# Minibinder variants against a Synechococcales nucleotidyltransferase domain-containing protein

Target sequence: MAALSTLGRIRQARHESWLADLRRKTEEVGQACVKQGIGIEQVLLFGSRARGDFDGHSDVDLIAVGTTQQDAEAVADALADAHLGDDLIAMSRESWQRKARASHPTWRATFSEAVPIFQRGS

Starting binder: SPRRLQRRMRERAARDPAVAAAFREFEEAFPEPDPDYEADVLFFIYQFEARDPEVGRRLLAILRSILAE

A model of the two together, with the target as the first chain:
Amino acid sequence: MAALSTLGRIRQARHESWLADLRRKTEEVGQACVKQGIGIEQVLLFGSRARGDFDGHSDVDLIAVGTTQQDAEAVADALADAHLGDDLIAMSRESWQRKARASHPTWRATFSEAVPIFQRGS
Amino acid sequence: SPRRLQRRMRERAARDPAVAAAFREFEEAFPEPDPDYEADVLFFIYQFEARDPEVGRRLLAILRSILAE
Repeated sequence: MAALSTLGRIRQARHESWLADLRRKTEEVGQACVKQGIGIEQVLLFGSRARGDFDGHSDVDLIAVGTTQQDAEAVADALADAHLGDDLIAMSRESWQRKARASHPTWRATFSEAVPIFQRGS
Repeated sequence: SPRRLQRRMRERAARDPAVAAAFREFEEAFPEPDPDYEADVLFFIYQFEARDPEVGRRLLAILRSILAE
């Protein structure tokens, strides 16, 4: 394991704490969506915060995946109402699966680096 | 439709050289429209805003204007 500078260790710990808090808050929204009958499937963090390449002013970029496009849009609305996510993309399950399977060079690394912060449990 | 959105985005982006350059970057990454073209454009814009907030916001405004038609 490569040693980090003192500033690097502080930034990593803050990121980990921030991510844990984001997951907790997103879980609350997700469970509310389930209770309301909204077909939430998952929420993913992407962009610089998912890569760890960010600062405190970086946008929080989220993908909201729903069973249908209408479900996904309802999830994105719920996230926005809870002040989670600056940039929101709503995708149906089918749309997300097509993108995740795509061999698009620009997006492949980004989709592989996306961090699930909510997944509908069973 | 993906083809209509592509055409309209090209037309609107061409009015400003900086926006046109950014949209060309998008089209190099996504040379053919697919069924999820709107999501592709939006995803690119959000990633691009991290590099150039002003041009990214202009692209977003163009997208939103076209979708409101």

All structures and binding outcomes here are computed predictions, with no measurements behind them.

## 1. A39→G

How would the binder mutation A39→G change the interaction with the target?

Prediction: It would weaken it. In the parent, the best design so far, A39 in helix 3 only grazes target I89, M91 and W107. The glycine variant cannot be placed reliably, perhaps because glycine destabilises the helix.

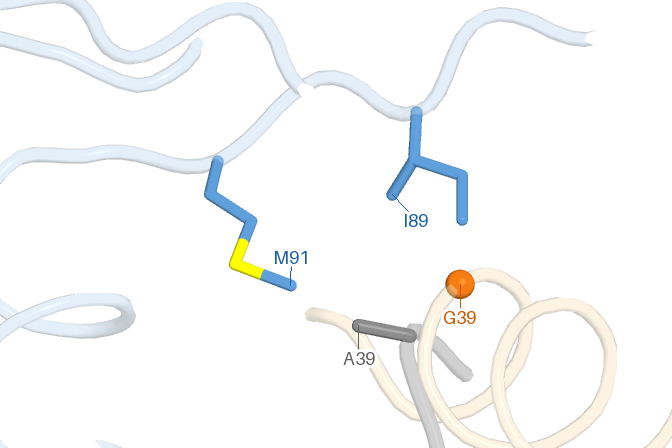
A39→G near target I89 and M91, with the old side chain gray, the new orange and target residues blue. Here and below, any dashes link polar atoms that lie close in one sampled model; the discussion ignores those that don't recur across predictions.

## 2. F30→L

What does F30→L mean for binding?

Prediction: Reduced binding. Binder loop residue F30 rests against target H104 and W107, and leucine leaves the binding position uncertain. These rings may need a broad aromatic partner.

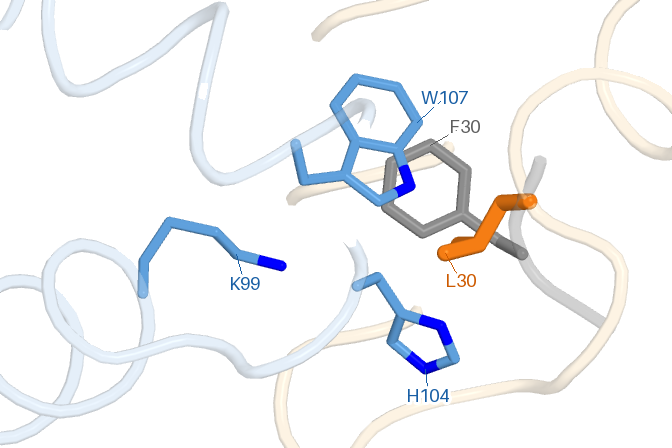
F30→L near target K99, H104 and W107.

## 3. Q47→S

If Q47→S were made, would the binder lose grip?

Prediction: No, its grip stays about the same. Q47 in binder helix 3 leans on target F46, while the shorter serine keeps no lasting contact, so this packing seems dispensable. The parent is retained.

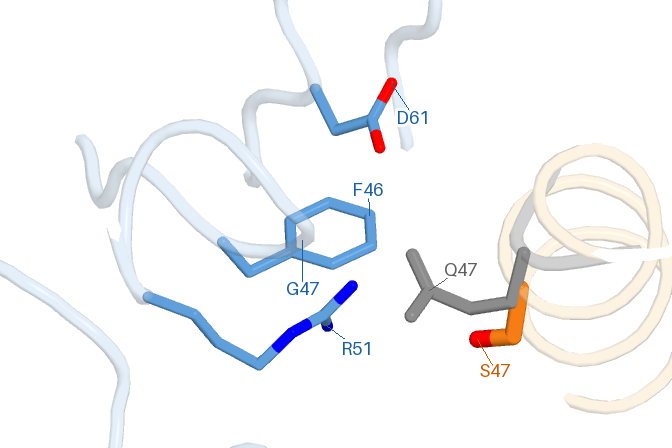
Q47→S near target F46, R51 and D61.

## 4. A29→E

Does A29→E weaken binding?

Prediction: No, it strengthens it. This position in binder helix 2 keeps its backbone hydrogen bond to target H104, and glutamate adds a hydrogen bond to target T106, plausibly explaining the gain. Elsewhere, binder Y46 gains packing against target L88, although binder E38 nears the like-charged target E73. This variant becomes the parent.

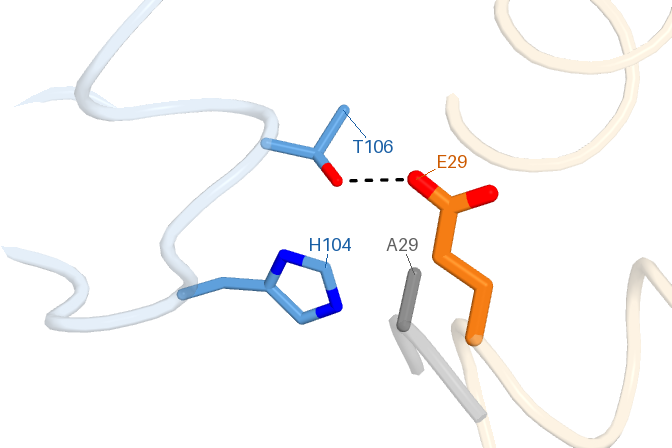
A29→E near target H104 and T106.

## 5. E49→H

Does E49→H impair binding?

Prediction: No, binding is left essentially intact. E49 in binder helix 3 lies near target D59 and D87, which share its negative charge, whereas histidine only brushes D59. Removing that apparent repulsion brings no clear benefit, and E49 stays.

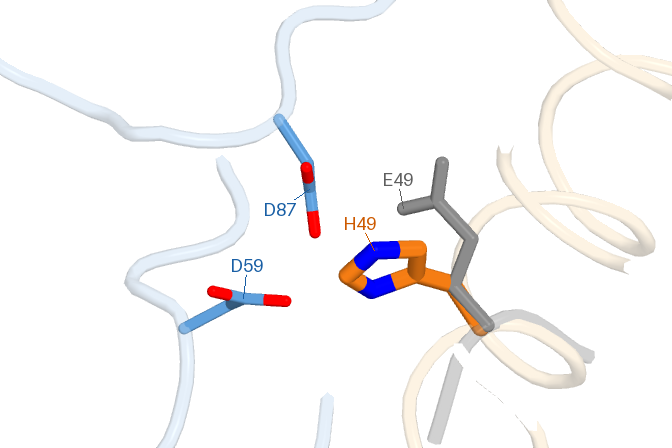
E49→H near target D59 and D87.

## 6. Q6→L/P35→E/D36→F

In what direction, if any, would Q6→L/P35→E/D36→F move binding?

Prediction: Sharply downward. In the parent's loop, P35 lies against target R98, while D36 forms a salt bridge with R98, hydrogen-bonds to target S95 and contacts target K99. Q6 in binder helix 1 has no regular partner. The variant yields no dependable complex; losing the aspartate is a plausible cause, but the effects cannot be separated.

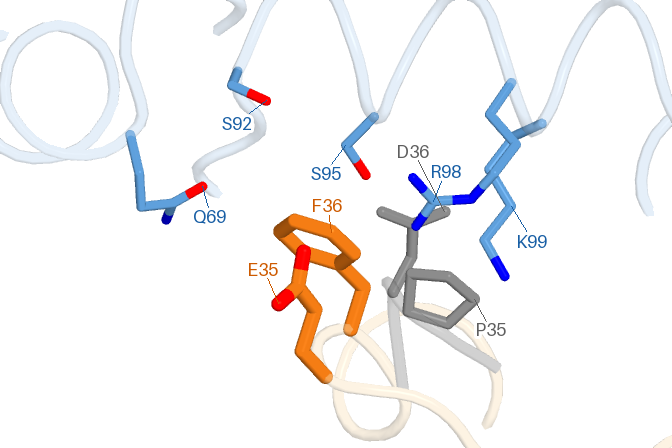
D36→F and P35→E near target S95, R98 and K99.

## 7. F30→L/D34→E/P35→L

How would F30→L/D34→E/P35→L change the interaction?

Prediction: It would weaken it greatly. The parent's loop sets F30 against target H104, T106 and W107, pairs D34 with target K99 and rests P35 on target R98. No convincing arrangement emerges for the variant. F30→L is unfavorable alone in the starting design, and the other mutations may compound it.

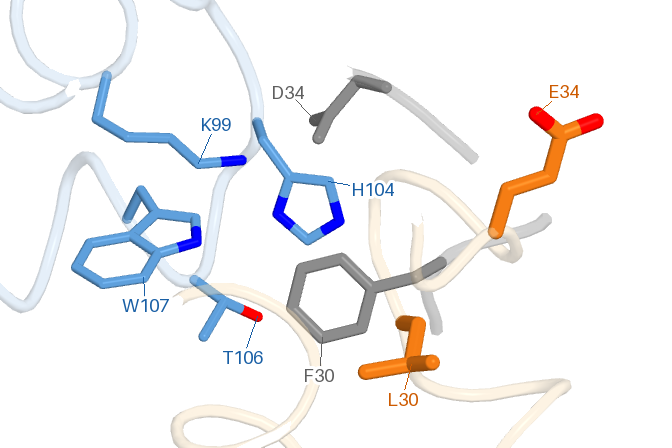
F30→L and D34→E, overlaid on the parent's pose, near target K99, H104, T106 and W107.

## 8. D40→Y

What is the binding consequence of D40→Y?

Prediction: Reduced binding. D40 in binder helix 3 makes a salt bridge with target K99 and a hydrogen bond to target W107. With tyrosine, the binder's placement is unclear; a bulky, neutral ring probably cannot replace the compact carboxylate.

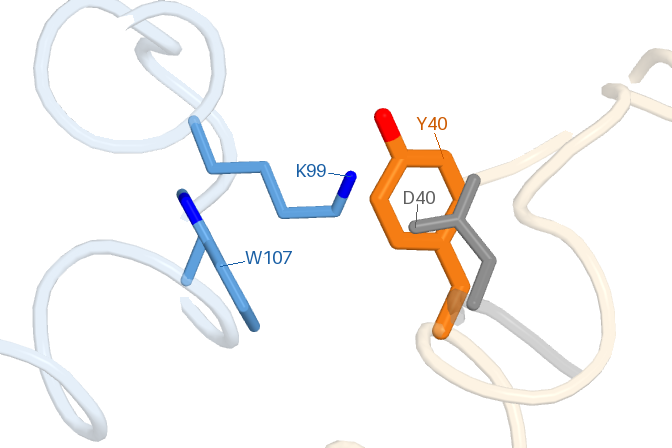
D40→Y near target K99 and W107.

## 9. D36→K

Would the D36→K variant lose grip on the target?

Prediction: Yes, its grip would loosen drastically. Binder D36 engages target S95, R98 and K99, and the lysine variant has no reliable pose. Reversing the charge beside these basic residues likely turns attraction into repulsion.

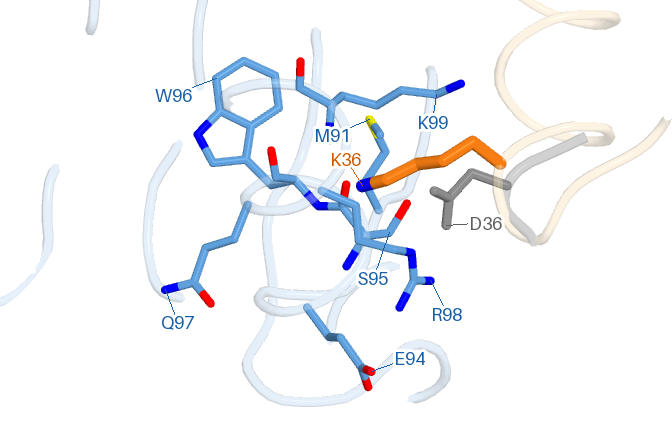
D36→K, overlaid on the parent's pose, near target S95, R98 and K99.

## 10. E29→L/D36→R/Y46→H

Does E29→L/D36→R/Y46→H weaken binding?

Prediction: Yes, severely. Y46 in binder helix 3 lies along target D87, L88 and I89, hydrogen-bonding to the L88 backbone. The variant, which cannot be positioned confidently, also removes the carboxylates facing target T106 and R98. D36→R echoes the preceding charge reversal, though its share of the loss is unknown.

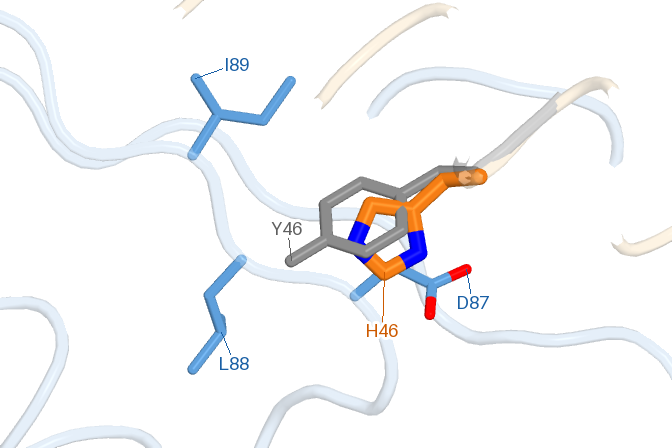
Y46→H, overlaid on the parent's pose, near target D87, L88 and I89.

## 11. A39→Q

Does A39→Q impair binding to the target?

Prediction: No, binding is about unchanged. Binder A39 sits against target M91. Glutamine keeps that contact, reaches target I89 and hydrogen-bonds to the target A90 backbone. Binder F30 loses its packing with target T106, possibly offsetting these additions. The parent keeps A39.

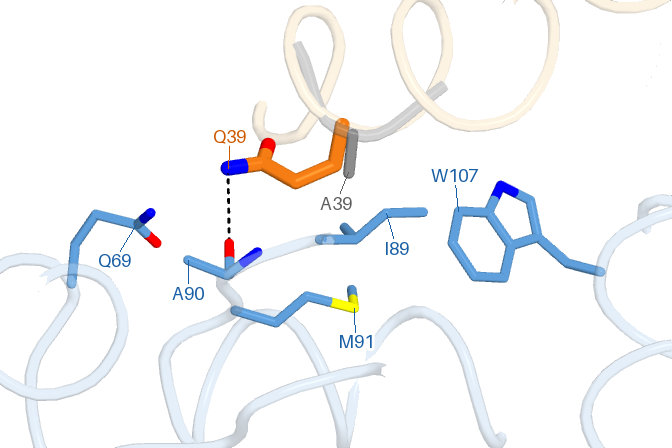
A39→Q near target I89, A90 and M91.

## 12. E29→H/D36→W/D40→L

Which way, if any, would E29→H/D36→W/D40→L move binding?

Prediction: Steeply downward. The parent's acidic side chains here supply hydrogen bonds to target S95, T106 and W107 and salt bridges to target R98 and K99. No trustworthy pose remains, suggesting that largely neutral replacements suit this basic region poorly as a group.

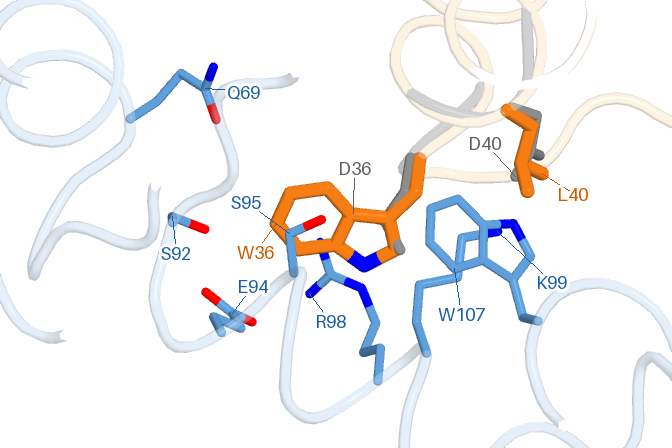
D36→W and D40→L, overlaid on the parent's pose, near target S95, R98, K99 and W107.

## 13. E29→D/D34→I/Y46→A

How would E29→D/D34→I/Y46→A alter the interaction?

Prediction: It would make it much weaker. The mutations shorten the acid that reaches target T106, remove a charge paired with target K99 and strip away the ring lying on target D87, L88 and I89. The resulting pose is uncertain, and any of them could contribute.

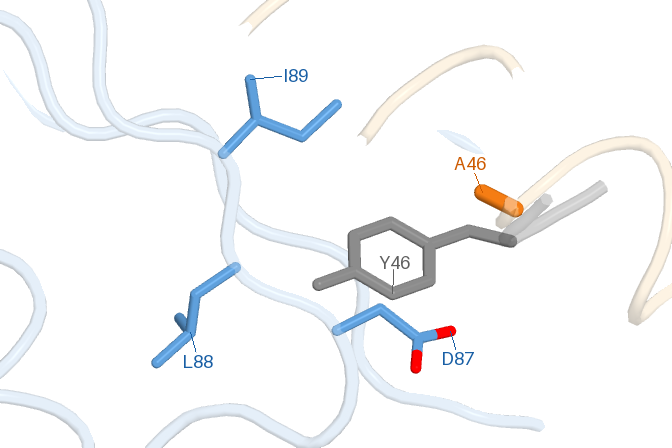
Y46→A, overlaid on the parent's pose, near target D87, L88 and I89.

## 14. F30→Y

What effect does F30→Y have on binding?

Prediction: Reduced binding. Tyrosine preserves the packing with target H104 and W107 but loses that with T106, perhaps because its hydroxyl is awkward to accommodate. Together with F30→L, this suggests a preference for phenylalanine's particular shape.

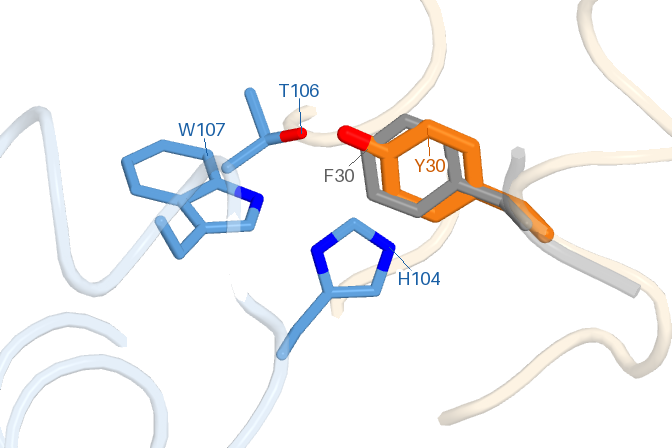
F30→Y near target H104, T106 and W107.

## 15. Y46→K

If Y46→K were made, would the binder lose grip?

Prediction: No, its grip would tighten greatly. Tyrosine lies along target D87, L88 and I89. Lysine instead forms salt bridges with target D59, D61 and D87, meets target F46 and makes a backbone hydrogen bond to target R51. Matching this acidic cluster with a positive charge probably drives the gain.

The binder also shifts: its E29 trades the backbone hydrogen bond to target H104 for packing against target H104 and P105 and a bond to the T106 backbone. This variant becomes the parent.

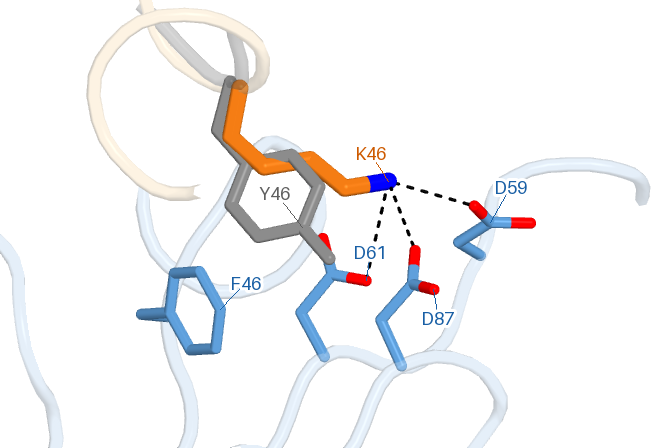
Y46→K, with the old binder overlaid on the new pose, near target F46, D59, D61 and D87.

## 16. P35→E/F43→V/S65→A

Does P35→E/F43→V/S65→A weaken binding?

Prediction: No, it strengthens it. Where binder P35 only skims target R98, glutamate forms a salt bridge. In binder helix 3, F43 contacts target F46, I63, I89, W107 and T110; the smaller valine keeps F46 and W107 and adds T106. Position 65 in binder helix 4 has no persistent contact either way.

Elsewhere, binder E29 regains its backbone bond to target H104, binder L42 and Q47 meet target D87 and A109 respectively, and binder D34 loses its salt bridge to target K99. The new charge pair may help, but no mutation can be credited individually. All three are carried forward.

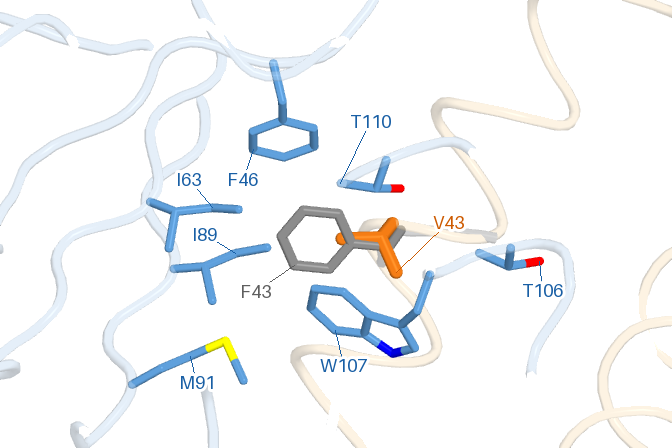
F43→V near target F46, I63, I89, T106, W107 and T110.

## 17. E29→K

Does E29→K impair binding?

Prediction: Yes, binding is impaired. Lysine keeps the backbone hydrogen bond to target H104 but loses glutamate's packing and its bonds to target T106, probably because its charged amine cannot accept hydrogen bonds. Binder V43 and Q47 also lose packing. New contacts of binder L42 with target F46 and binder R57 with target D59 apparently do not compensate, and the parent stays.

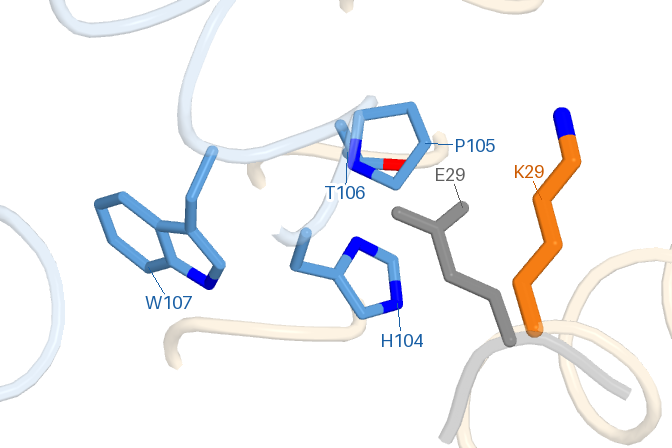
E29→K near target H104, P105, T106 and W107.

## What the target wants from a binder

The best design carries A29→E/P35→E/F43→V/Y46→K/S65→A. Its interface is confidently modelled, and it is predicted to bind far better than the start.

Final binder: SPRRLQRRMRERAARDPAVAAAFREFEEEFPEPDEDYEADVLVFIKQFEARDPEVGRRLLAILRAILAE

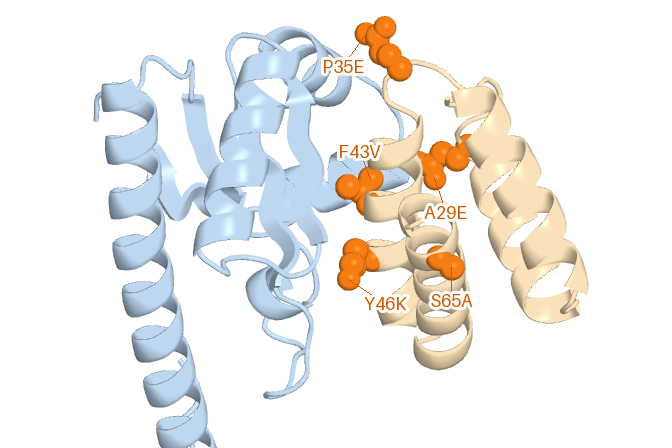
The final complex, with the target pale blue, the binder pale orange and side chains that differ from the start as orange spheres.

The predictions favor matching charge to each region. Acidic binder residues at 35, 36 and 40 meet target R98 and K99. Lysine at binder position 46 faces target D59, D61 and D87, with further salt bridges from binder R64. Glutamate at binder position 29 supplies hydrogen bonds to target T106.

For packing, they favor phenylalanine at binder position 30, against target H104 and W107. Binder A39, L42 and V43 cover the nonpolar surface around target F46, I89, M91 and W107. Binder positions 47 and 49 tolerate the replacements tried, as 39 does glutamine.

In the binder, the predictions argue against lysine at 29 or 36, leucine or tyrosine at 30, glycine at 39 and tyrosine at 40.